The target was a putative sensory transduction regulator from Paracoccus homiensis, possibly just one domain of the full protein. Its binding site combined strands with the loops between them, and offered acidic, aromatic and aliphatic side chains to a 123-residue nanobody (VHH).

Target sequence: MRSIVASLCLASLTAFGAAAQVPGDADVIEILMQERGFAVQRSIDQFGDPQIRSQIDGTRFSIYFYECAPGPCGSIQFVALFDGQPPPDPRRLNSWNRDFRFAKTYADRSGDVVVEMDVSLTDDGIGRNNFYDILDRWRVTLAEFRRYHNR

Starting nanobody: QVQLVESGGGLVQAGGSLRLSCAASGATLEDFIMTWFRQAPGKEREFVAAVDWSTGRTTYLPSVKGRFTISRDNAKNTVYLQMSSLKPEDTAVYYCGGVKKDRSRLNGELDYWGQGTQVTVSS

The predicted pose of the binder on its target:
């Protein structure tokens, strides 16, 4: 009698957890962004990690990938740059950081204005709808930033 | 402070080989991504190869993959670039650089740079 063996075959199908998660994988993120209507250009950053270039509402931005061990990257960072002309008032940049959530802004060493938003991802990743919400939050953040700073 | 010194450049015939070295002093490299990049006259800097020191993960510019190999020697605090099947298009100054892997990619210049070593590939 070997009826126990049949039960073990069914148990092997339970190894897949919440598999609809979005990992830190540039191929996956590219597909999801394209499904949401983004034009995506792939590249490699100066440290050999994936980079995505795109735009939303006429604002160019990049996604950088961090902690890219064998397998998915541990986090991603949305970055938009704005020309530093007119020169940014540091107090207005600080007030924006105080008054708005999710992203931070600062002037870089060249005087250009940076807006960036980091998203932590793990082997579990985040839900697909959560990722789409992050894209929508990024769009709103850029629109509010442009309006607030007359960009 | 950390200093990076490249060596091993020179003149070589097409199809030949060179091994570049980048010796680091002044710190351990455990939390660094070490990078080779190159710049030909009148061209922008181009990524060539990188190694994450702690994990050993490597990445390569597609046009050099299979011809170049980046490696590290932890005991010597040294990064190597073994270049094979060299082409005239590989002619450039080769730079070694390093960055702590938690630095912002946008505002983090390489934390450290070498002075470069010339590689010239004659046809």
């Amino acid at each position: 009698m070997r009826s126990i063996v049949a039960s073990l075959c069914l148990a092997s199908l339970t190894a897949f957890g919440a598999a609809a998660q979005v990992p830190g994988d540039a191929d996956v993120i590219e597909i999801l962004m394209q499904e949401r209507g983004f034009a995506v250009q792939r590249s490699i950053d100066q440290f050999g990690d994936p980079q995505i270039r795109s735009q939303i509402d006429g604002t160019r931005f990049s996604i950088y990938f961090y902690e890219c061990a064998p397998g998915p990257c541990g986090s991603i960072q949305f970055v938009a740059l704005f020309d530093g002309q007119p020169p940014p008032d540091p107090r207005r940049l600080n007030s924006w950081n105080r008054d708005f959530r999710f992203a931070k802004t600062y002037a870089d060493r060249s005087g250009d204005v940076v807006v960036e938003m980091d998203v932590s991802l793990t082997d579990d990743g985040i839900g697909r709808n959560n990722f789409y919400d992050i894209l929508d939050r990024w769009r709103v953040t850029l629109a509010e930033f442009r309006r607030y700073h007359n960009r | 402070q950390v200093q990076l010194v490249e060596s091993g450049g020179g003149l070589v015939q097409a199809g030949g080989s060179l091994r570049l070295s980048c010796a680091a002093s002044g710190a351990t490299l455990e939390d660094f991504i070490m990078t080779w990049f190159r710049q030909a006259p009148g061209k922008e800097r181009e990524f060539v190869a990188a190694v994450d020191w702690s994990t050993g993960r490597t990445t390569y510019l597609p046009s050099v993959k299979g011809r170049f190999t980046i490696s590290r020697d932890n005991a010597k605090n040294t990064v190597y670039l073994q270049m094979s099947s060299l082409k005239p298009e590989d002619t450039a100054v080769y730079y070694c650089g390093g960055v702590k892997k938690d630095r912002s990619r946008l505002n983090g210049e390489l934390d450290y740079w070498g002075q470069g070593t010339q590689v010239t590939v004659s046809s």

Numbering runs sequentially along each chain, without an antibody scheme. On the target, the strands contributed D45, D49, Y64, F65, Y66, V79, L81, D108 and V114, among others, while the loops supplied Q46, F47, C68 to P70, and R109. Every structure and binding effect here is a computed estimate that experiments would have to confirm. Each design was one mutation of the incumbent, meaning the best design up to that point.

## Design 1: T35S

Binder T35, in CDR1, only grazed target Q46 and F47. Following T35S, the complex was predicted to be less stable, and the starting nanobody remained the incumbent.

The variant gave no reliable pose, so its contacts could not be read. Serine keeps threonine's hydroxyl but lacks its methyl group, which may have helped support the binding face. The faint target contacts alone did not explain the loss.

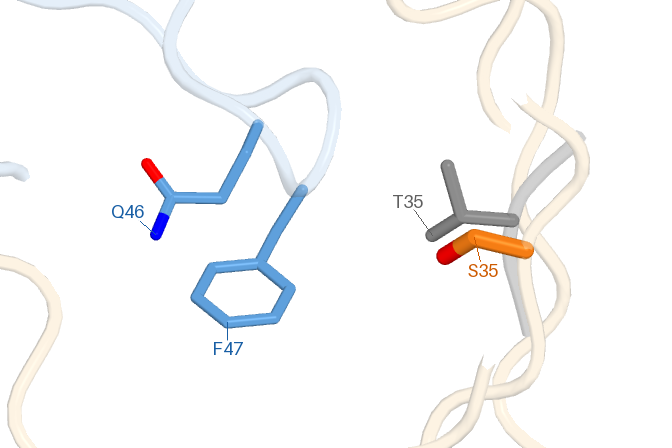
T35S beside target Q46 and F47, with the old side chain in gray, the new one in orange and target residues in blue. Here and below, any dashes link polar atoms that lie close in one sampled model; the description keeps to bonds found in a majority of the models.

## Design 2: R105Y

Binder R105, in CDR3, formed salt bridges with target D45 and D49 and packed against target F47, Y64 and Y66. It also hydrogen-bonded to the backbone of target F65 and, through its own backbone, to target Y66. With R105Y, predicted affinity fell below the incumbent's.

No dependable binding mode emerged. Tyrosine can pack among aromatic rings, but it cannot form salt bridges, so the missing positive charge was a likely cause.

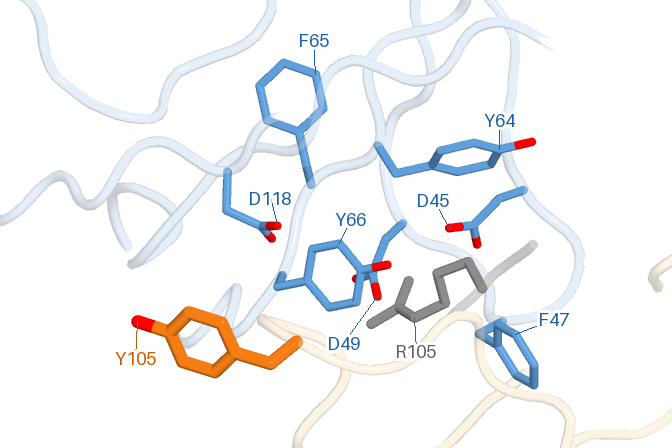
R105Y laid onto the earlier design's pose, with target residues including D45, F47, D49 and Y66.

## Design 3: R105M

Methionine was next at binder position 105, replacing the arginine that reached past the target's aromatics to D45 and D49. Relative to the incumbent, R105M seemed to disfavor complex formation in the model.

The pose was again uncertain. Methionine resembles the long, flexible stem of arginine without its charged tip, which suggested that reach and nonpolar packing were not enough here.

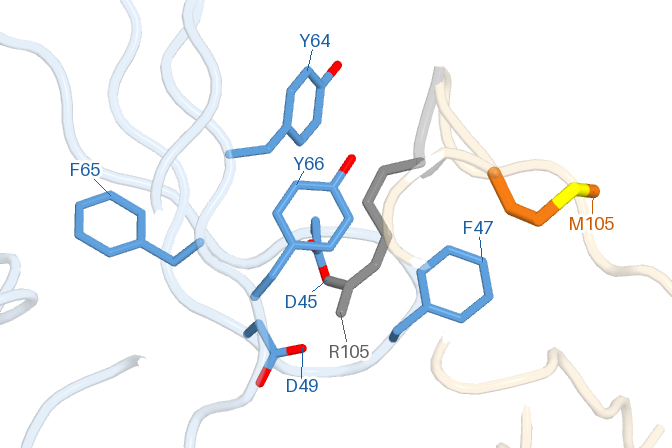
R105M superimposed on the earlier design's pose, near target D45, F47, D49, Y64, F65 and Y66.

## Design 4: R57Y

Binder R57, in CDR2, made a salt bridge with target D49, hydrogen-bonded to the backbone of target C68, and packed against C68 and A69. Set against the incumbent, the R57Y variant was about the same in predicted binding, and it was not carried forward.

The tyrosine packed only on target A69. Binder T59 lost its hydrogen bond to the backbone of target G48, while the binder's framework F47 gained contact with the target's own F47. Either the new packing offset the lost polar contacts, or those contacts had contributed little.

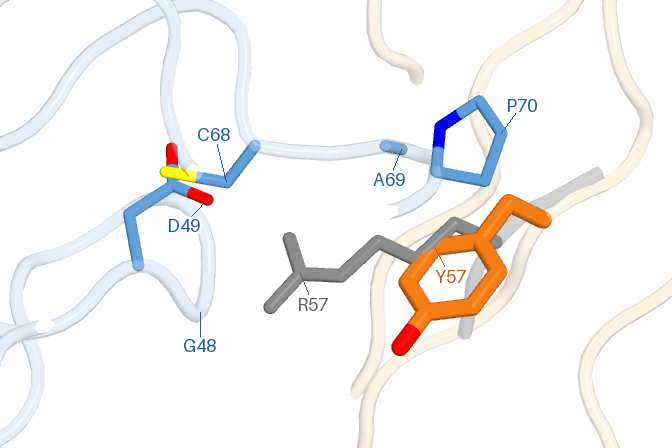
R57Y with target G48, D49, C68, A69 and P70.

## Design 5: R103F

Binder R103, in CDR3, had only marginal contact with target Y66. The calculations indicated that R103F disfavored complex formation compared with the incumbent.

The variant could not be placed with confidence, and the old contacts offered little explanation. Exchanging a flexible cation for a hydrophobic ring may have changed the loop's shape or weakened its attraction to an acidic site.

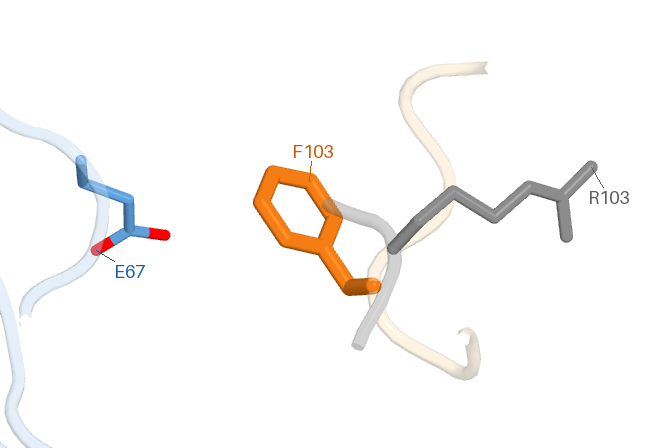
R103F shown with target E67.

## Design 6: K101I

Binder K101, also in CDR3, just brushed target Y66. Against the incumbent, K101I was predicted to make the nanobody a poorer binder.

No trustworthy pose was obtained. Isoleucine removes a positive charge and, being beta-branched, restricts the backbone, so either effect could have mattered. As with R103F, having little direct contact did not make a residue free to change.

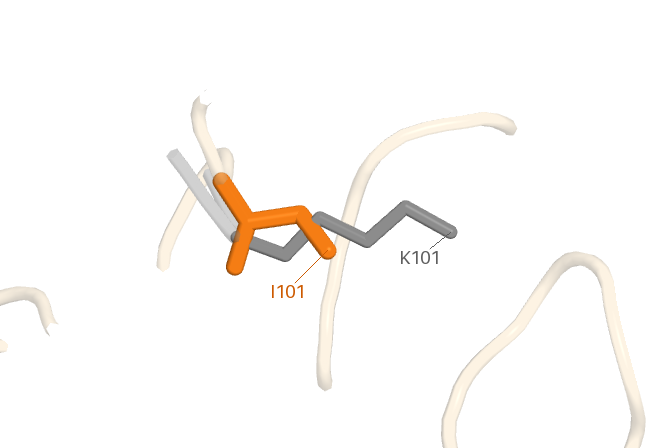
K101I laid onto the earlier design's pose, with no target residue close enough to be drawn.

## Design 7: R105L

This design put leucine in place of binder R105, the partner of target D45 and D49 and neighbor of target F47, Y64 and Y66. After R105L, the modelled complex was less stable than the incumbent's.

Its geometry remained unresolved. Leucine is shorter than arginine and entirely nonpolar, so it probably left the aspartates and the nearby backbone without a suitable partner.

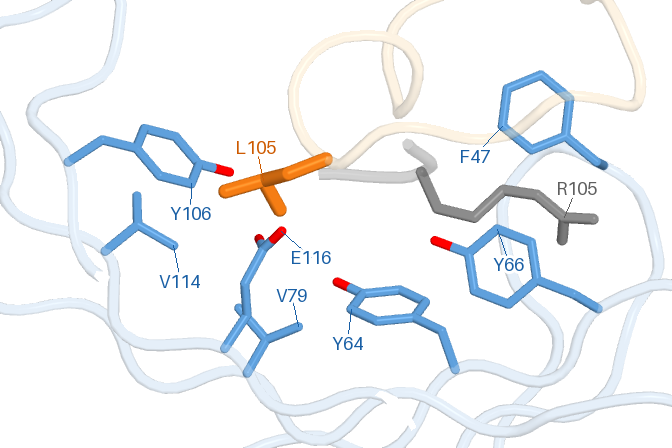
R105L placed on the earlier design's pose, with target residues including F47, Y64, Y66 and V79.

## Design 8: R105D

R105D reversed the charge of the binder residue that had been salt-bridged to target D45 and D49. Predicted affinity was diminished versus the incumbent.

There was no convincing pose to inspect. A carboxylate near those aspartates should be repelled, but the neutral replacements had also lost ground, so simply removing the cation may have been sufficient.

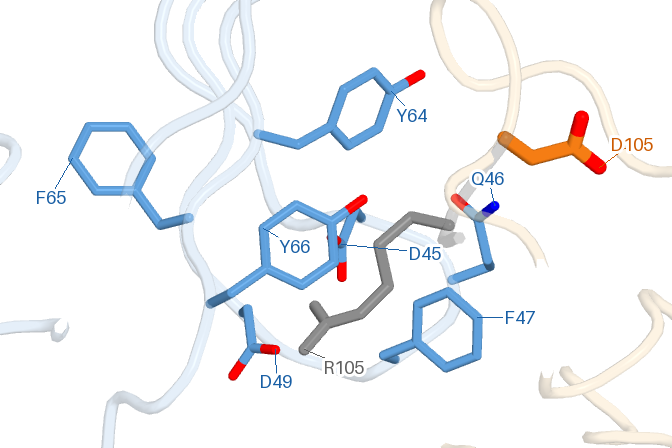
R105D with target residues including D45, Q46, F47, D49 and Y66.

## Design 9: R57W

Tryptophan replaced binder R57, which had paired with target D49 and lain against target C68 and A69. Relative to the incumbent, R57W appeared to leave predicted complex formation essentially unaffected, and arginine was kept.

The larger ring packed on target A69 and P70. As with tyrosine, the binder's F47 met the target's F47, and binder T59 lost its bond to the target G48 backbone. Binder R103 also came near the like-charged target R109. Both aromatic substitutions gave up a salt bridge to D49 at no clear cost, suggesting that this bridge was replaceable.

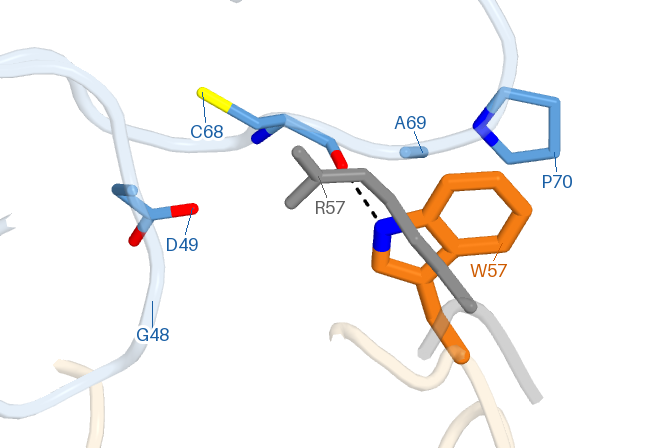
R57W beside target G48, D49, C68, A69 and P70.

## Design 10: R105F

Phenylalanine was tried in place of binder R105, which had combined aromatic packing with salt bridges to target D45 and D49. When the R105F variant was compared with the incumbent, its computed binding was inferior.

This pose was unreliable too. Aromatic, aliphatic, sulfur-containing and acidic replacements had now all fared worse. Their shared lack of a positive charge was the simplest explanation.

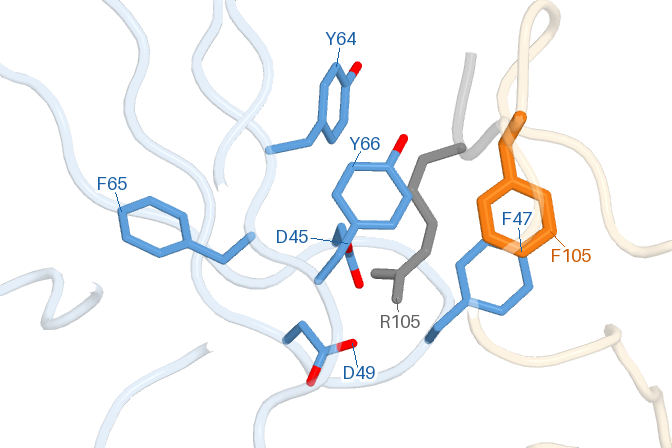
R105F overlaid on the earlier design's pose, among target D45, F47, D49, Y64, F65 and Y66.

## Design 11: L106Y

Binder L106, in CDR3, rested on a hydrophobic patch formed by target V79, L81 and V114. The calculations indicated that L106Y favored complex formation, and this design became the incumbent.

The tyrosine kept those contacts, added packing against target Y64, and hydrogen-bonded to target D108. The binder's F47 also picked up the target's F47, although that had happened without benefit in the R57 variants. The likelier source of the gain was tyrosine's fit to a nonpolar patch with a polar rim: the ring covered the patch while the hydroxyl reached the aspartate.

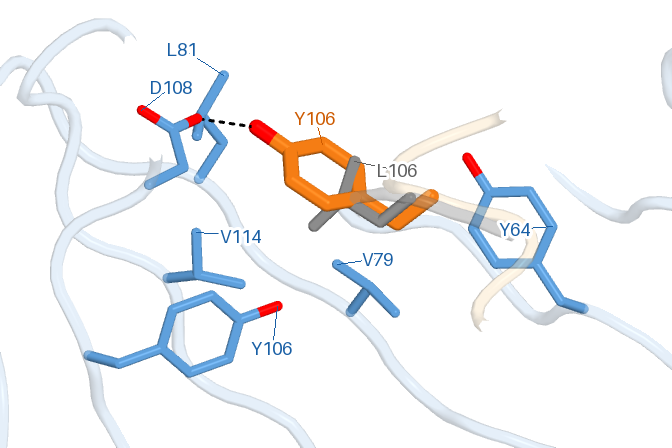
L106Y with the target's Y64, V79, L81, Y106, D108 and V114.

## Design 12: I33V

Binder I33, in CDR1, lightly touched target F47 and D49. Against the L106Y incumbent, I33V was predicted to give a poorer binder, so it was dropped.

The valine held no consistent contact with the target. It is only one carbon smaller than isoleucine, but that carbon may have helped fill the space beside target F47 or braced the neighboring binder loops.

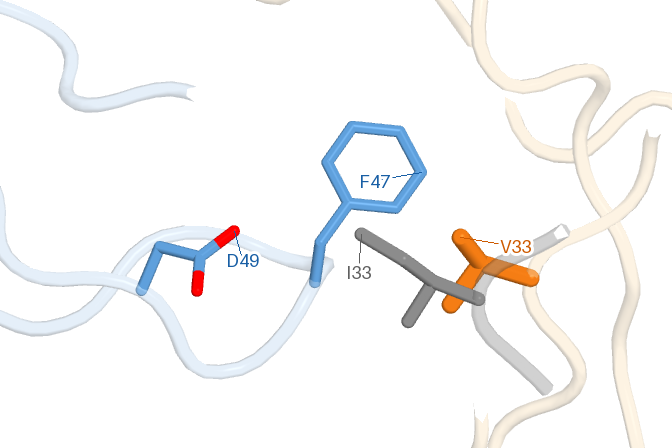
I33V near target F47 and D49.

## Design 13: S104K

Binder S104, in CDR3, made only glancing contact with target Y66. Following S104K, the complex was predicted to be far more stable, and the design carrying both L106Y and S104K became the incumbent.

The lysine formed salt bridges with target D45 and D49, packed against target F47 and Y66, and hydrogen-bonded to the backbone of target F65. Meanwhile, binder R105 gave up those salt bridges and its packing on target F47, and binder Y106 gained a backbone hydrogen bond to target Y66.

In effect, K104 took over the job of R105. The loop appeared to have shifted, perhaps letting it serve the acidic pocket while seating binder Y106 more comfortably. This fitted the earlier R105 results if what the pocket needed was a cation, which could come from either position.

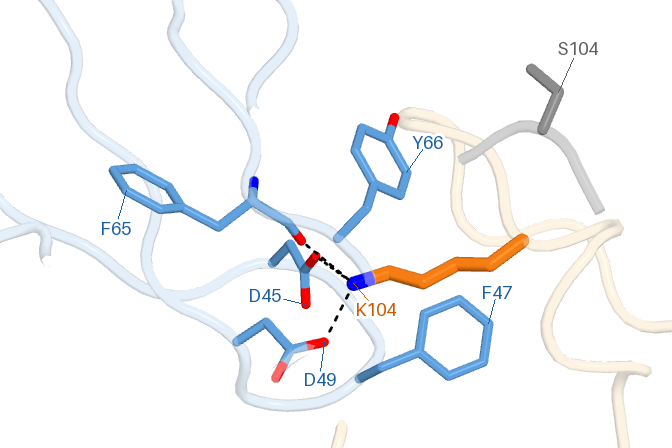
S104K with the old binder laid onto the new pose, showing target D45, F47, D49, F65 and Y66.

## Design 14: T35S

T35S was tried again, now alongside L106Y and S104K, with binder T35 still just skimming target Q46 and F47. Predicted affinity dropped far below the incumbent's, and threonine stayed.

The serine retained a faint contact with target F47 alone, and binder T59 lost the hydrogen bond it made to that residue's backbone in the incumbent. These changes looked small for so large a loss. Since the mutation hurt in both backgrounds, the methyl group plausibly helped shape the surface that received the target loop.

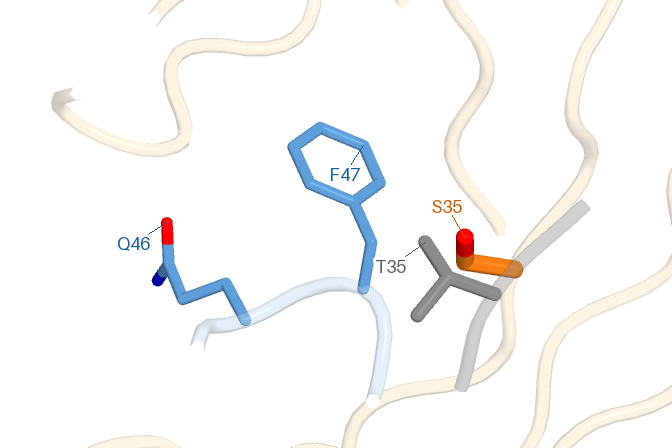
T35S in the L106Y and S104K background, beside target Q46 and F47.

## Design 15: V99S

Binder V99, near the start of CDR3, packed against target F47. Relative to the incumbent, V99S strongly disfavored complex formation in the model and was not kept.

The serine still touched target F47, binder I33 and A50 now packed on that ring too, and binder R105 gained a backbone hydrogen bond to target Q46. However, binder Y106 lost its backbone bond to target Y66. A small polar side chain was probably a poor partner for the phenyl ring and may have let CDR3 slip. The added contacts did not compensate.

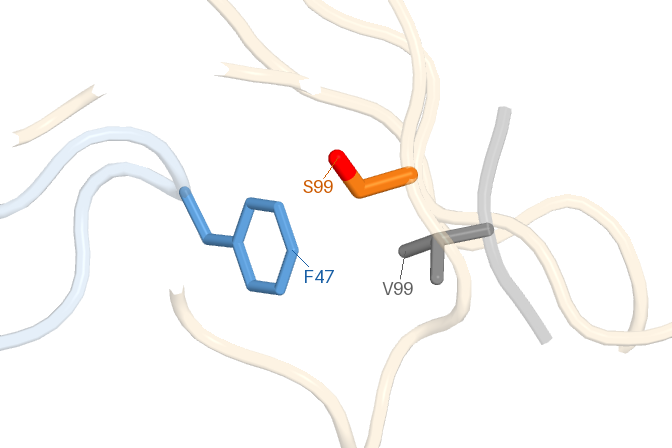
V99S next to target F47.

## The best design and what the target wants

The best design carried S104K and L106Y. It was predicted to bind far better than the starting nanobody, with a confidently modelled interface that also included a salt bridge from binder E109 to target R109.

Final nanobody: QVQLVESGGGLVQAGGSLRLSCAASGATLEDFIMTWFRQAPGKEREFVAAVDWSTGRTTYLPSVKGRFTISRDNAKNTVYLQMSSLKPEDTAVYYCGGVKKDRKRYNGELDYWGQGTQVTVSS

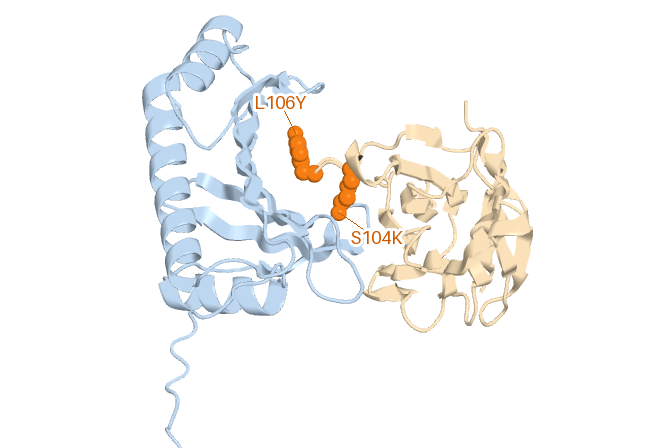
The whole final complex, with the target in pale blue, the binder in pale orange and the side chains changed by S104K and L106Y as orange spheres.

The predictions favor a long, positively charged CDR3 side chain that reaches target D45 and D49 while lying against target F47 and Y66. Lysine at binder position 104 did this in the best design, and before it arrived, every tested replacement of R105 was unfavorable. They also favor tyrosine at binder position 106, covering target Y64, V79, L81 and V114 and hydrogen-bonding to target D108.

Target F47 appears to want a snug nonpolar surround, supplied by binder F47, V99 and L110, with I33 and T35 at the margin and T59 bonding to its backbone. Binder position 57 was more tolerant, accepting arginine, tyrosine or tryptophan about equally. The predictions argue against shrinking binder I33, T35 or V99, putting hydrophobic residues in place of binder K101 or R103, and leaving the target's acidic pocket without a positive partner.